# A nanobody against the citrate lyase acyl carrier protein

The target is the citrate lyase acyl carrier protein from Sporomusaceae, or possibly one domain of it. The site is a helical face with neighbouring loops and a short stretch of strand.

Target sequence: MVLQTTAQAGTLESSDVMITVSPLPAGSGVEMELTSVVMKQYGEQIRSLMLEMLQEAQLTDVKLLVNDRGALECTLRARLTTALRRSCDEA

Starting nanobody: QVQLQESGGGLVQAGGSLRLSCAASGSDETILVMGWYRQAPGKQREFVAISGIKRNNYAGSVKGRFTISRDNAKNTVYLQMNSLEPEDTAVYYCNVITTKDSYWGQGTQVTVSA

The two are predicted to dock like this:
Amino acid sequence: MVLQTTAQAGTLESSDVMITVSPLPAGSGVEMELTSVVMKQYGEQIRSLMLEMLQEAQLTDVKLLVNDRGALECTLRARLTTALRRSCDEA
Amino acid sequence: QVQLQESGGGLVQAGGSLRLSCAASGSDETILVMGWYRQAPGKQREFVAISGIKRNNYAGSVKGRFTISRDNAKNTVYLQMNSLEPEDTAVYYCNVITTKDSYWGQGTQVTVSA
């Protein structure tokens, strides 16, 4: 998978998540900013899920902005998957 | 704040082996992911290996020769480097991602002579 551009998926509505994905220069590693209404309870789990999915996609130099409004795991997965696909599908 | 201490670099002949270590300390942050990058002179830093939450990944150029492992009790990641080639010569950097931030080590030099 090769990211081409900054892309976004999701909303800031209740029980949703807004995820922005951006390619970074080679060697940058993964950078993530996570904001969540359930940060205390689930922040570690959300961050872990995002990192796992990036590793599965073999992405090593990427920035994520994750703004979570209480999304279920299935929603987190769906939004990141869509954002990654959009980032690969340049306009 | 997380502090990273890399060790195990050095000079080795082609075909030899080295084991790199990176110990993370000084923090109440939970370590999620640990990995290794390298930068050869005049080149961009490149991915080498990552010890992820469920699995390990390797760059194609090192797969089969390098093995990453982790000791969670010591917050330490290791890179066993076998069948070293002169092209493996680089500064090797530890990268750690925690619940709060990502961190980079100072680097350890690996030099592989022909």
């Amino acid at each position: 998978m090769v990211l081409q551009t900054t892309a976004q998926a999701g909303t800031l509505e209740s029980s949703d998540v807004m995820i922005t994905v951006s390619p970074l220069p080679a060697g940058s590693g993964v950078e993530m900013e996570l904001t969540s209404v359930v940060m205390k309870q689930y922040g570690e789990q959300i961050r872990s899920l995002m990192l796992e999915m990036l590793q599965e996609a073999q992405l090593t130099d990427v920035k994520l902005l994750v703004n979570d409004r209480g999304a279920l795991e299935c929603t987190l997965r769906a939004r990141l998957t869509t954002a990654l696909r959009r980032s690969c599908d340049e306009a | 704040q997380v502090q990273l201490q890399e060790s195990g670099g050095g000079l080795v002949q082609a075909g030899g082996s080295l084991r790199l270590s990176c110990a993370a300390s000084g923090s109440d942050e939970t370590i999620l992911v640990m990995g290794w990058y390298r930068q050869a002179p005049g080149k961009q830093r490149e991915f080498v290996a990552i010890s992820g939450i469920k699995r390990n990944n390797y760059a194609g150029s090192v797969k089969g020769r390098f093995t990453i492992s982790r000791d969670n009790a010591k917050n330490t990641v290791y890179l066993q480097m076998n069948s070293l080639e002169p092209e493996d010569t680089a500064v090797y950097y530890c990268n750690v991602i925690t619940t709060k931030d990502s961190y980079w080590g100072q680097g350890t030099q690996v030099t592989v002579s022909a």

Residues are numbered sequentially along each chain, without an antibody numbering scheme. All structures and binding effects here are computed, not measured.

The target's helix presents L51 among the polar residues E44, R47, S48, E52, Q55 and E56, and the nanobody meets it with all three CDR loops. Framework residues reach the target's loops at G27, G29 and T60. Every substitution is in the nanobody, and each variant is compared with the working design, the best one so far.

## CDR2 and CDR1 along the helix

G52D replaces a CDR2 glycine that only grazes the target's Q55. The predicted loss is large, and the variant has no reliable modelled placement. There may be no room for a side chain here, or the loop may need a backbone shape that glycine permits.

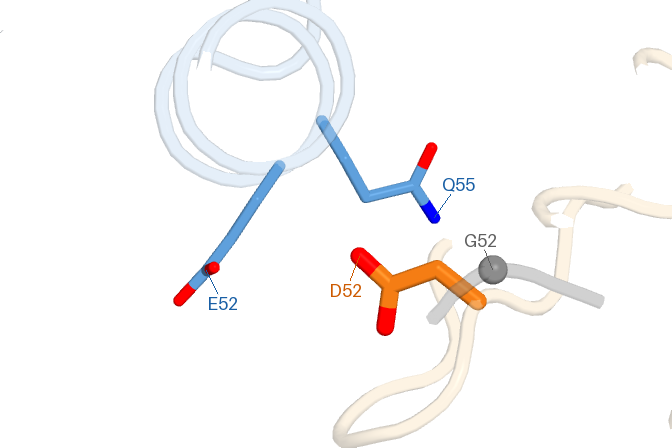
G52D near the target's E52 and Q55, with the old side chain gray, the new one orange and target residues blue, as in every close-up. Only one of the repeated predictions is pictured each time, with dashes for its possible hydrogen bonds; some don't hold up in repeat predictions, and the text doesn't count them.

I53S shrinks a CDR2 isoleucine resting against the target's S48. Predicted binding is about the same, so the working design stands. Serine only skims the target's E52 and Q55, which suggests that the isoleucine's contact is dispensable.

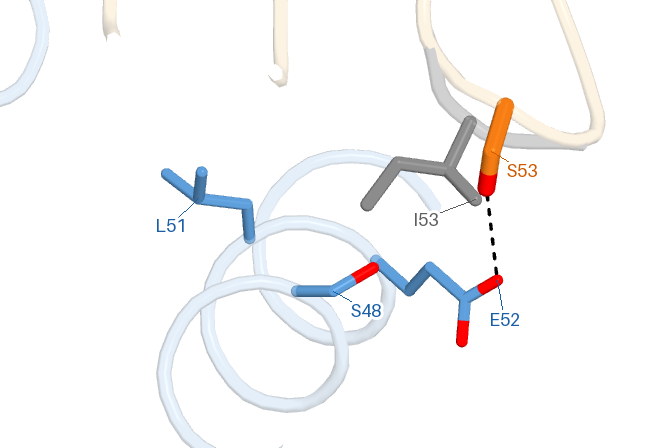
I53S with the target's S48, L51 and E52.

L32I alters a CDR1 leucine lying against the target's R47 and L51. This is a much poorer predicted binder. Isoleucine touches S48 and L51 but leaves R47, and the nanobody's I97 loses the target's V30. Branching closer to the backbone probably disturbs the fit, despite the similar size and hydrophobicity.

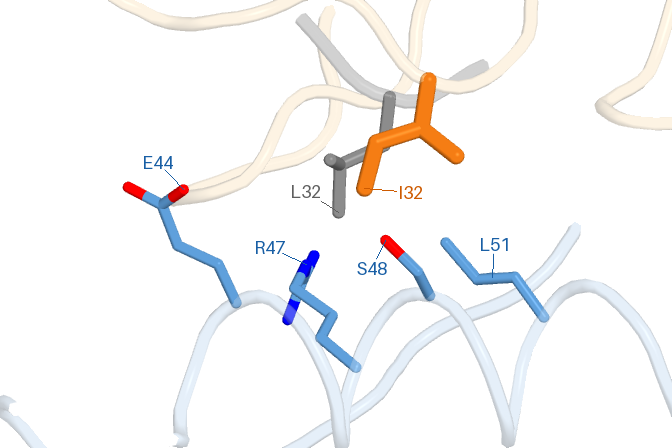
L32I with the target's E44, R47, S48 and L51.

## CDR2 and CDR3 at the charged residues

R55K and T98S come together. In CDR2, R55 touches the target's Q55 and E56, with a backbone hydrogen bond to the first and a salt bridge to the second; in CDR3, T98 brushes the target's R47. The predicted effect is neutral, and neither is kept. K55 retains only the backbone bond, S98 still brushes R47, and the nanobody's I53 gains contact with E52. The salt bridge may be expendable, although compensation could hide its value.

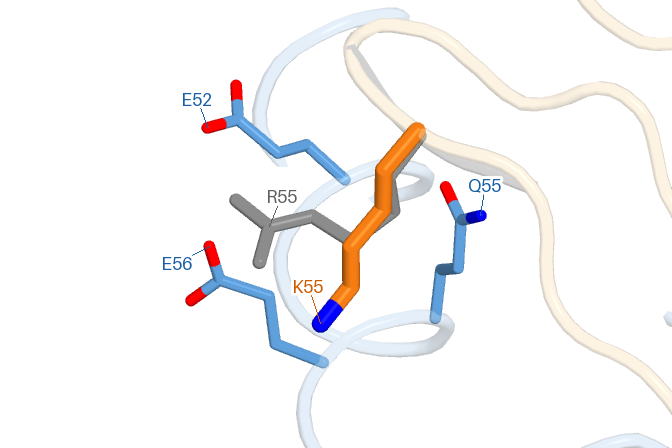
R55K with the target's E52, Q55 and E56.

T98Y puts an aromatic ring where threonine lightly touches the target's R47. The predicted effect is strongly negative, with no dependable binding arrangement. Tyrosine may be too bulky for CDR3 to keep its shape.

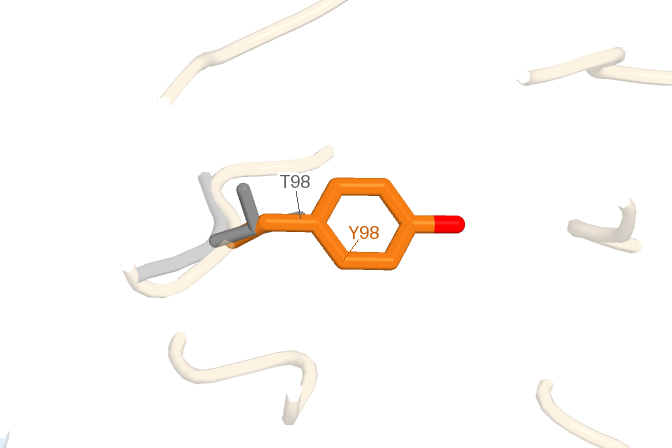
T98Y, with no target residue close enough to be drawn.

G52L gives the glycine beside the target's Q55 a hydrophobic side chain. The result is a large predicted loss, and the complex cannot be modelled with confidence. Because leucine fares like aspartate, charge alone is an unlikely explanation.

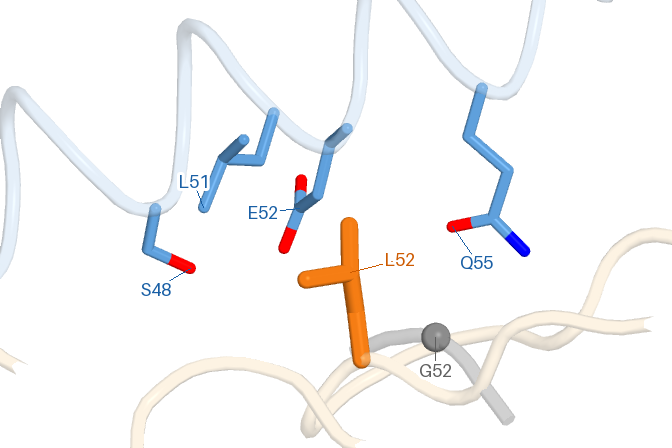
G52L with the target's S48, L51, E52 and Q55.

K54E reverses the charge of a CDR2 lysine that lies against the target's E52 and forms a salt bridge with it. The variant is a far poorer predicted binder, lacking a credible position on the target. It probably trades attraction for repulsion at this acidic end of the helix.

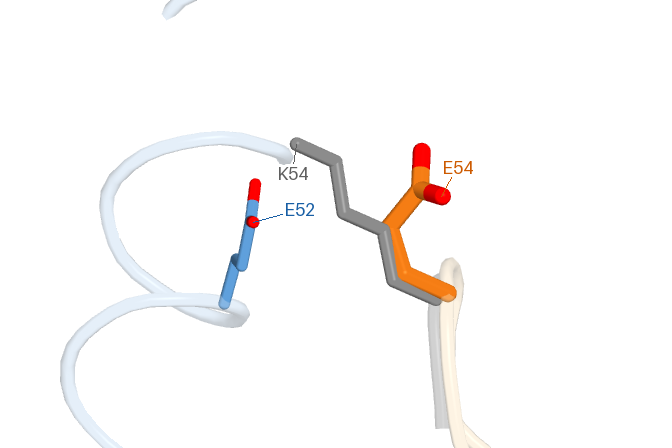
K54E facing the target's E52.

T30I and K54H change both a CDR1 threonine that grazes the target's E44 and the lysine paired with E52. Together they bring a large predicted loss and leave the placement uncertain. Histidine is shorter than lysine and mostly uncharged, while isoleucine lacks threonine's hydroxyl, so either could be responsible.

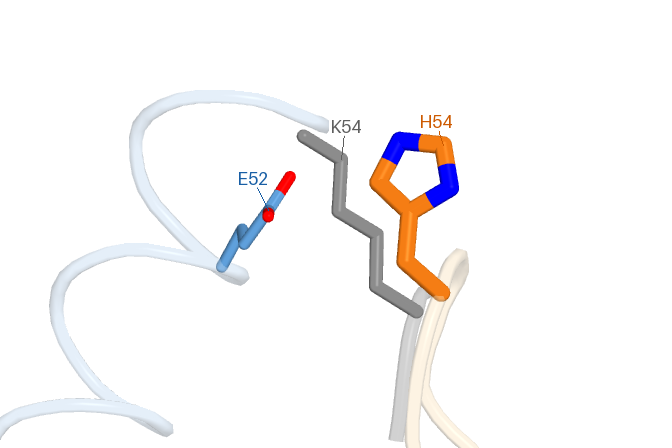
K54H beside the target's E52.

## CDR1 and CDR3 near the target's E44 and V30

T30L comes with S102T in CDR3. The old residues make only glancing contacts, T30 with the target's E44 and S102 with its V30. The predicted effect is negative. Yet L30 now rests against E44, and T102 hydrogen-bonds to the backbone of V30, so the contacts do not explain the outcome. Leucine may be an unsuitable neighbour for a carboxylate, but its effect is not isolated.

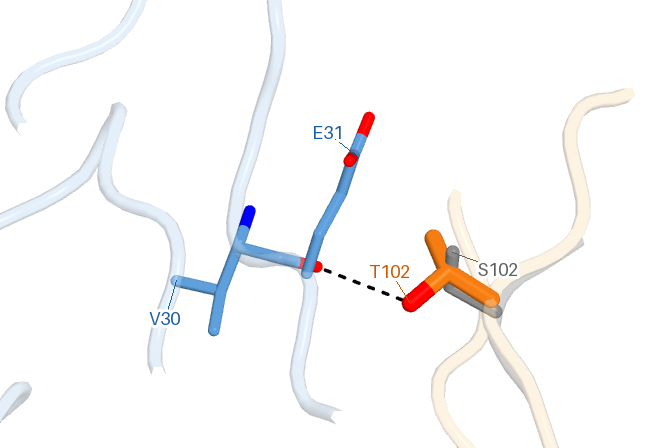
S102T with the target's V30 and E31.

T99S removes a methyl group from a CDR3 residue that touches the target's E44 and makes a backbone hydrogen bond to R47. This is a predicted gain, and the variant becomes the working design. Serine keeps both interactions, and the nanobody's T30 gains a hydrogen bond to E44. The smaller side chain may let the two loops settle around the glutamate.

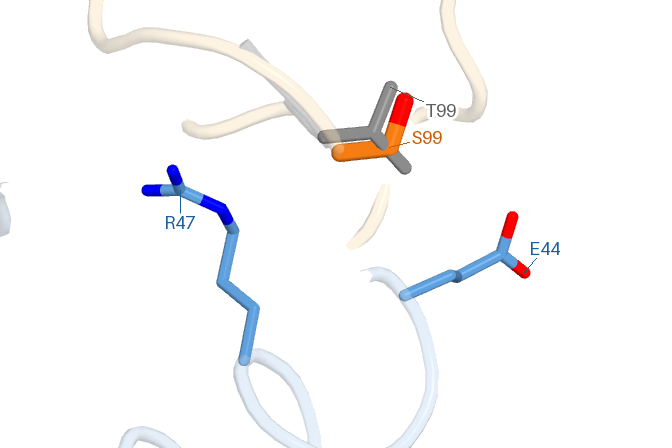
T99S with the target's E44 and R47.

## The middle of the helix

I53S is now made alongside S99, again replacing the isoleucine that contacts the target's S48. The variant is a better predicted binder and is carried forward. S53 has no lasting target contact, but the nanobody's L32 now meets S48, I50 meets Q55 and R55 meets E56, while S99 loses its backbone bond to R47. Removing bulk may help the neighbours seat themselves. Since the same substitution was neutral earlier, its value seems to depend on context.

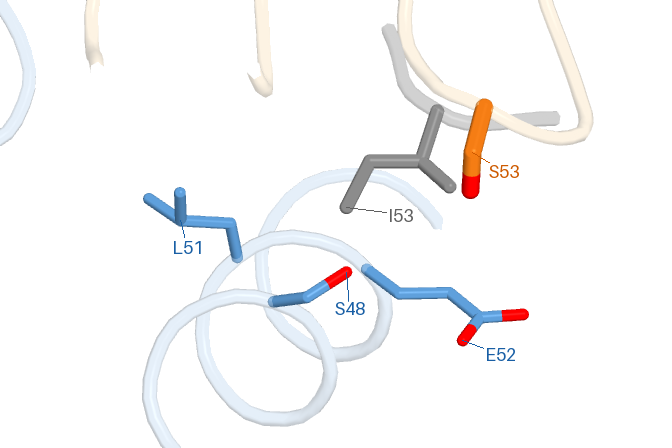
I53S in the S99 background, with the target's S48, L51 and E52.

G52A adds just a methyl group to the glycine that skims the target's Q55. The predicted loss is large, with no trustworthy arrangement of the complex. Alanine, aspartate and leucine all behave alike, pointing to a need for glycine's minimal size or backbone freedom.

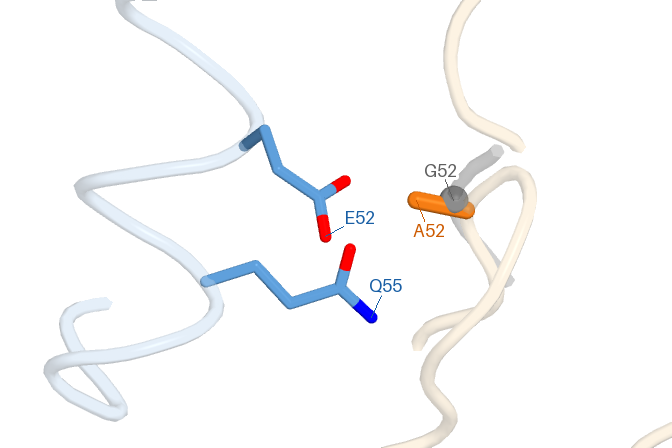
G52A with the target's E52 and Q55.

L32P replaces the leucine that now spans the target's R47, S48 and L51. The predicted effect is strongly negative, and no convincing placement emerges. Proline shortens the side chain's reach and constrains the backbone. Taken with L32I, this suggests that leucine's particular shape matters.

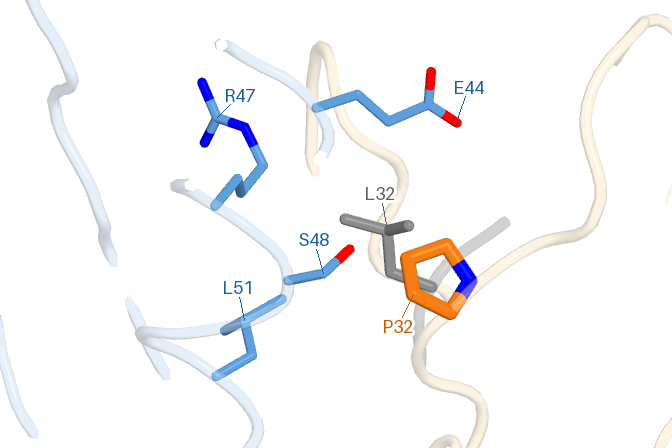
L32P with the target's E44, R47, S48 and L51.

V33T is paired with T98S. V33 in CDR1 sits against the target's L51, and T98 at this stage makes a backbone hydrogen bond to R47. The predicted effect is positive, and both join the working design. T33, close to valine in shape, still touches L51. S98 only brushes R47, but S99 regains its backbone bond to that residue. A small CDR3 adjustment may help, though neither substitution can be credited alone.

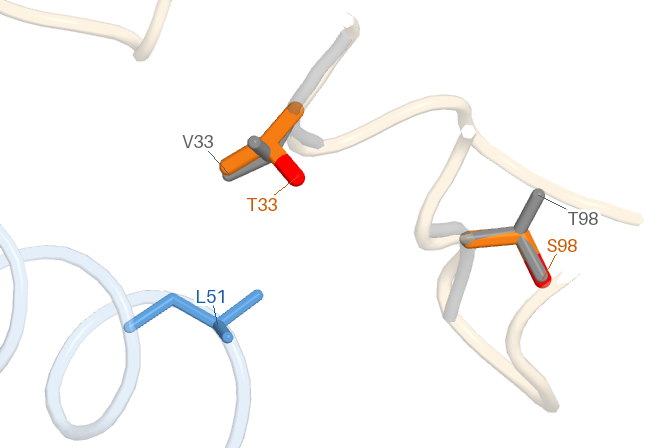
V33T and T98S, with the target's L51.

T33K puts a long, charged side chain in place of the threonine against the target's L51. This makes a much poorer predicted binder. The nanobody shifts, K33 finds no stable partner, and I50 and I97 lose the target's Q55 and V30, respectively. The spot likely suits a compact, uncharged residue, as valine and threonine both are.

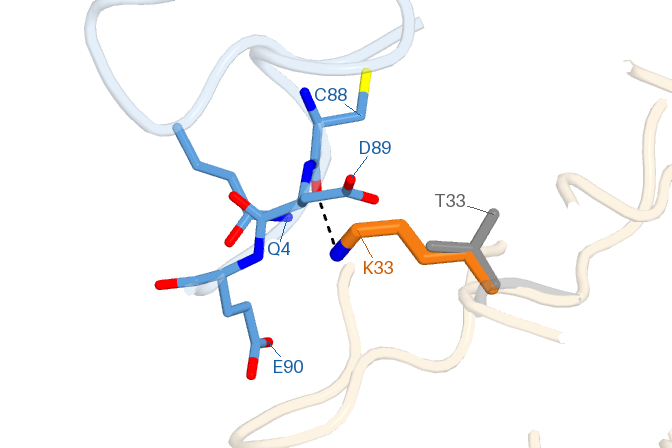
T33K, with the old binder overlaid on the new pose and the target's Q4, C88, D89 and E90 drawn.

## CDR2 around the target's Q55

N57H replaces an asparagine that lies against the target's Q55 and hydrogen-bonds to its backbone. The outcome is a predicted loss. Histidine touches Q55 and E56 but drops that bond, and the nanobody's I50 and R55 lose their Q55 contacts. The ring probably cannot reproduce the amide's geometry and unsettles its neighbours.

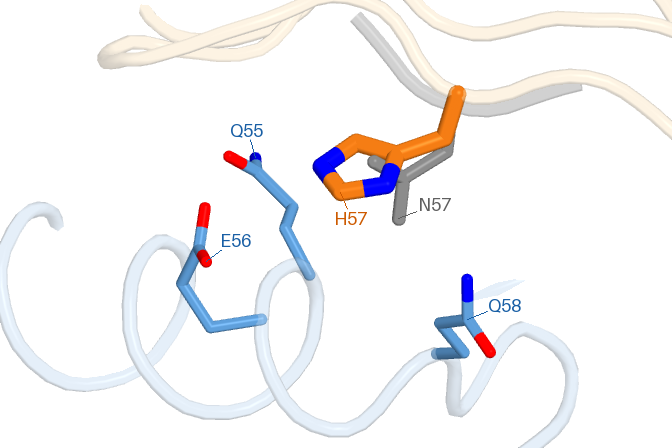
N57H with the target's Q55, E56 and Q58.

N56K changes the adjacent asparagine, which has only a faint contact with the target's Q55. Predicted binding is essentially unchanged, and the substitution is not kept. Lysine is just as peripheral, so its charge apparently finds no useful partner.

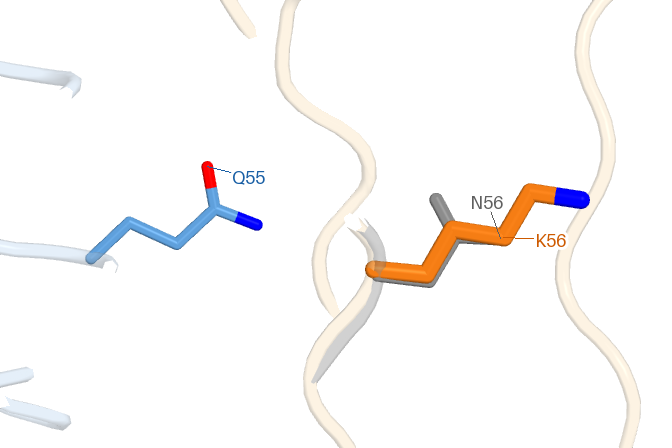
N56K near the target's Q55.

## What this target wants

The best design carries V33T, I53S, T98S and T99S. It is a far better predicted binder than the starting nanobody, with a confidently modelled interface.

Final nanobody: QVQLQESGGGLVQAGGSLRLSCAASGSDETILTMGWYRQAPGKQREFVAISGSKRNNYAGSVKGRFTISRDNAKNTVYLQMNSLEPEDTAVYYCNVISSKDSYWGQGTQVTVSA

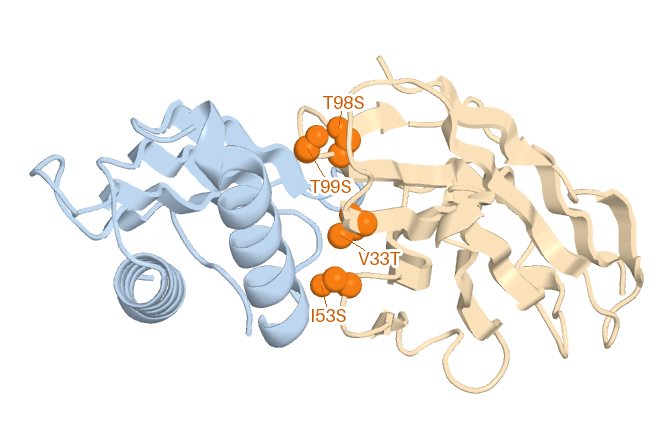
The whole final complex, with the target pale blue, the nanobody pale orange and side chains that differ from the start as orange spheres.

The predictions favor a close fit around the target's L51, supplied by leucine at nanobody position 32, a compact, uncharged residue at 33, and I97, which also reaches the target's V30. Toward the target's E44, they favor the small hydroxyl side chains of T30 and S99, with S99's backbone bonding to R47.

In CDR2, the predictions favor glycine at 52, serine at 53 in this background, and positive charge facing the target's E52. In the final model K54 touches that glutamate while R55 supplies the salt bridge. The nanobody's I50, R55 and N57 surround the target's Q55, where asparagine's hydrogen bond appears worth preserving. Framework residues Y37, R45, F47 and W104 contact the target's loops, but none is varied, so their preferences are untested.

The predictions argue against adding a side chain at nanobody position 52, or placing isoleucine or proline at 32, lysine at 33, glutamate at 54, histidine at 57 or a bulky ring at 98. Overall, they favor modest trimming around the existing contacts over added bulk.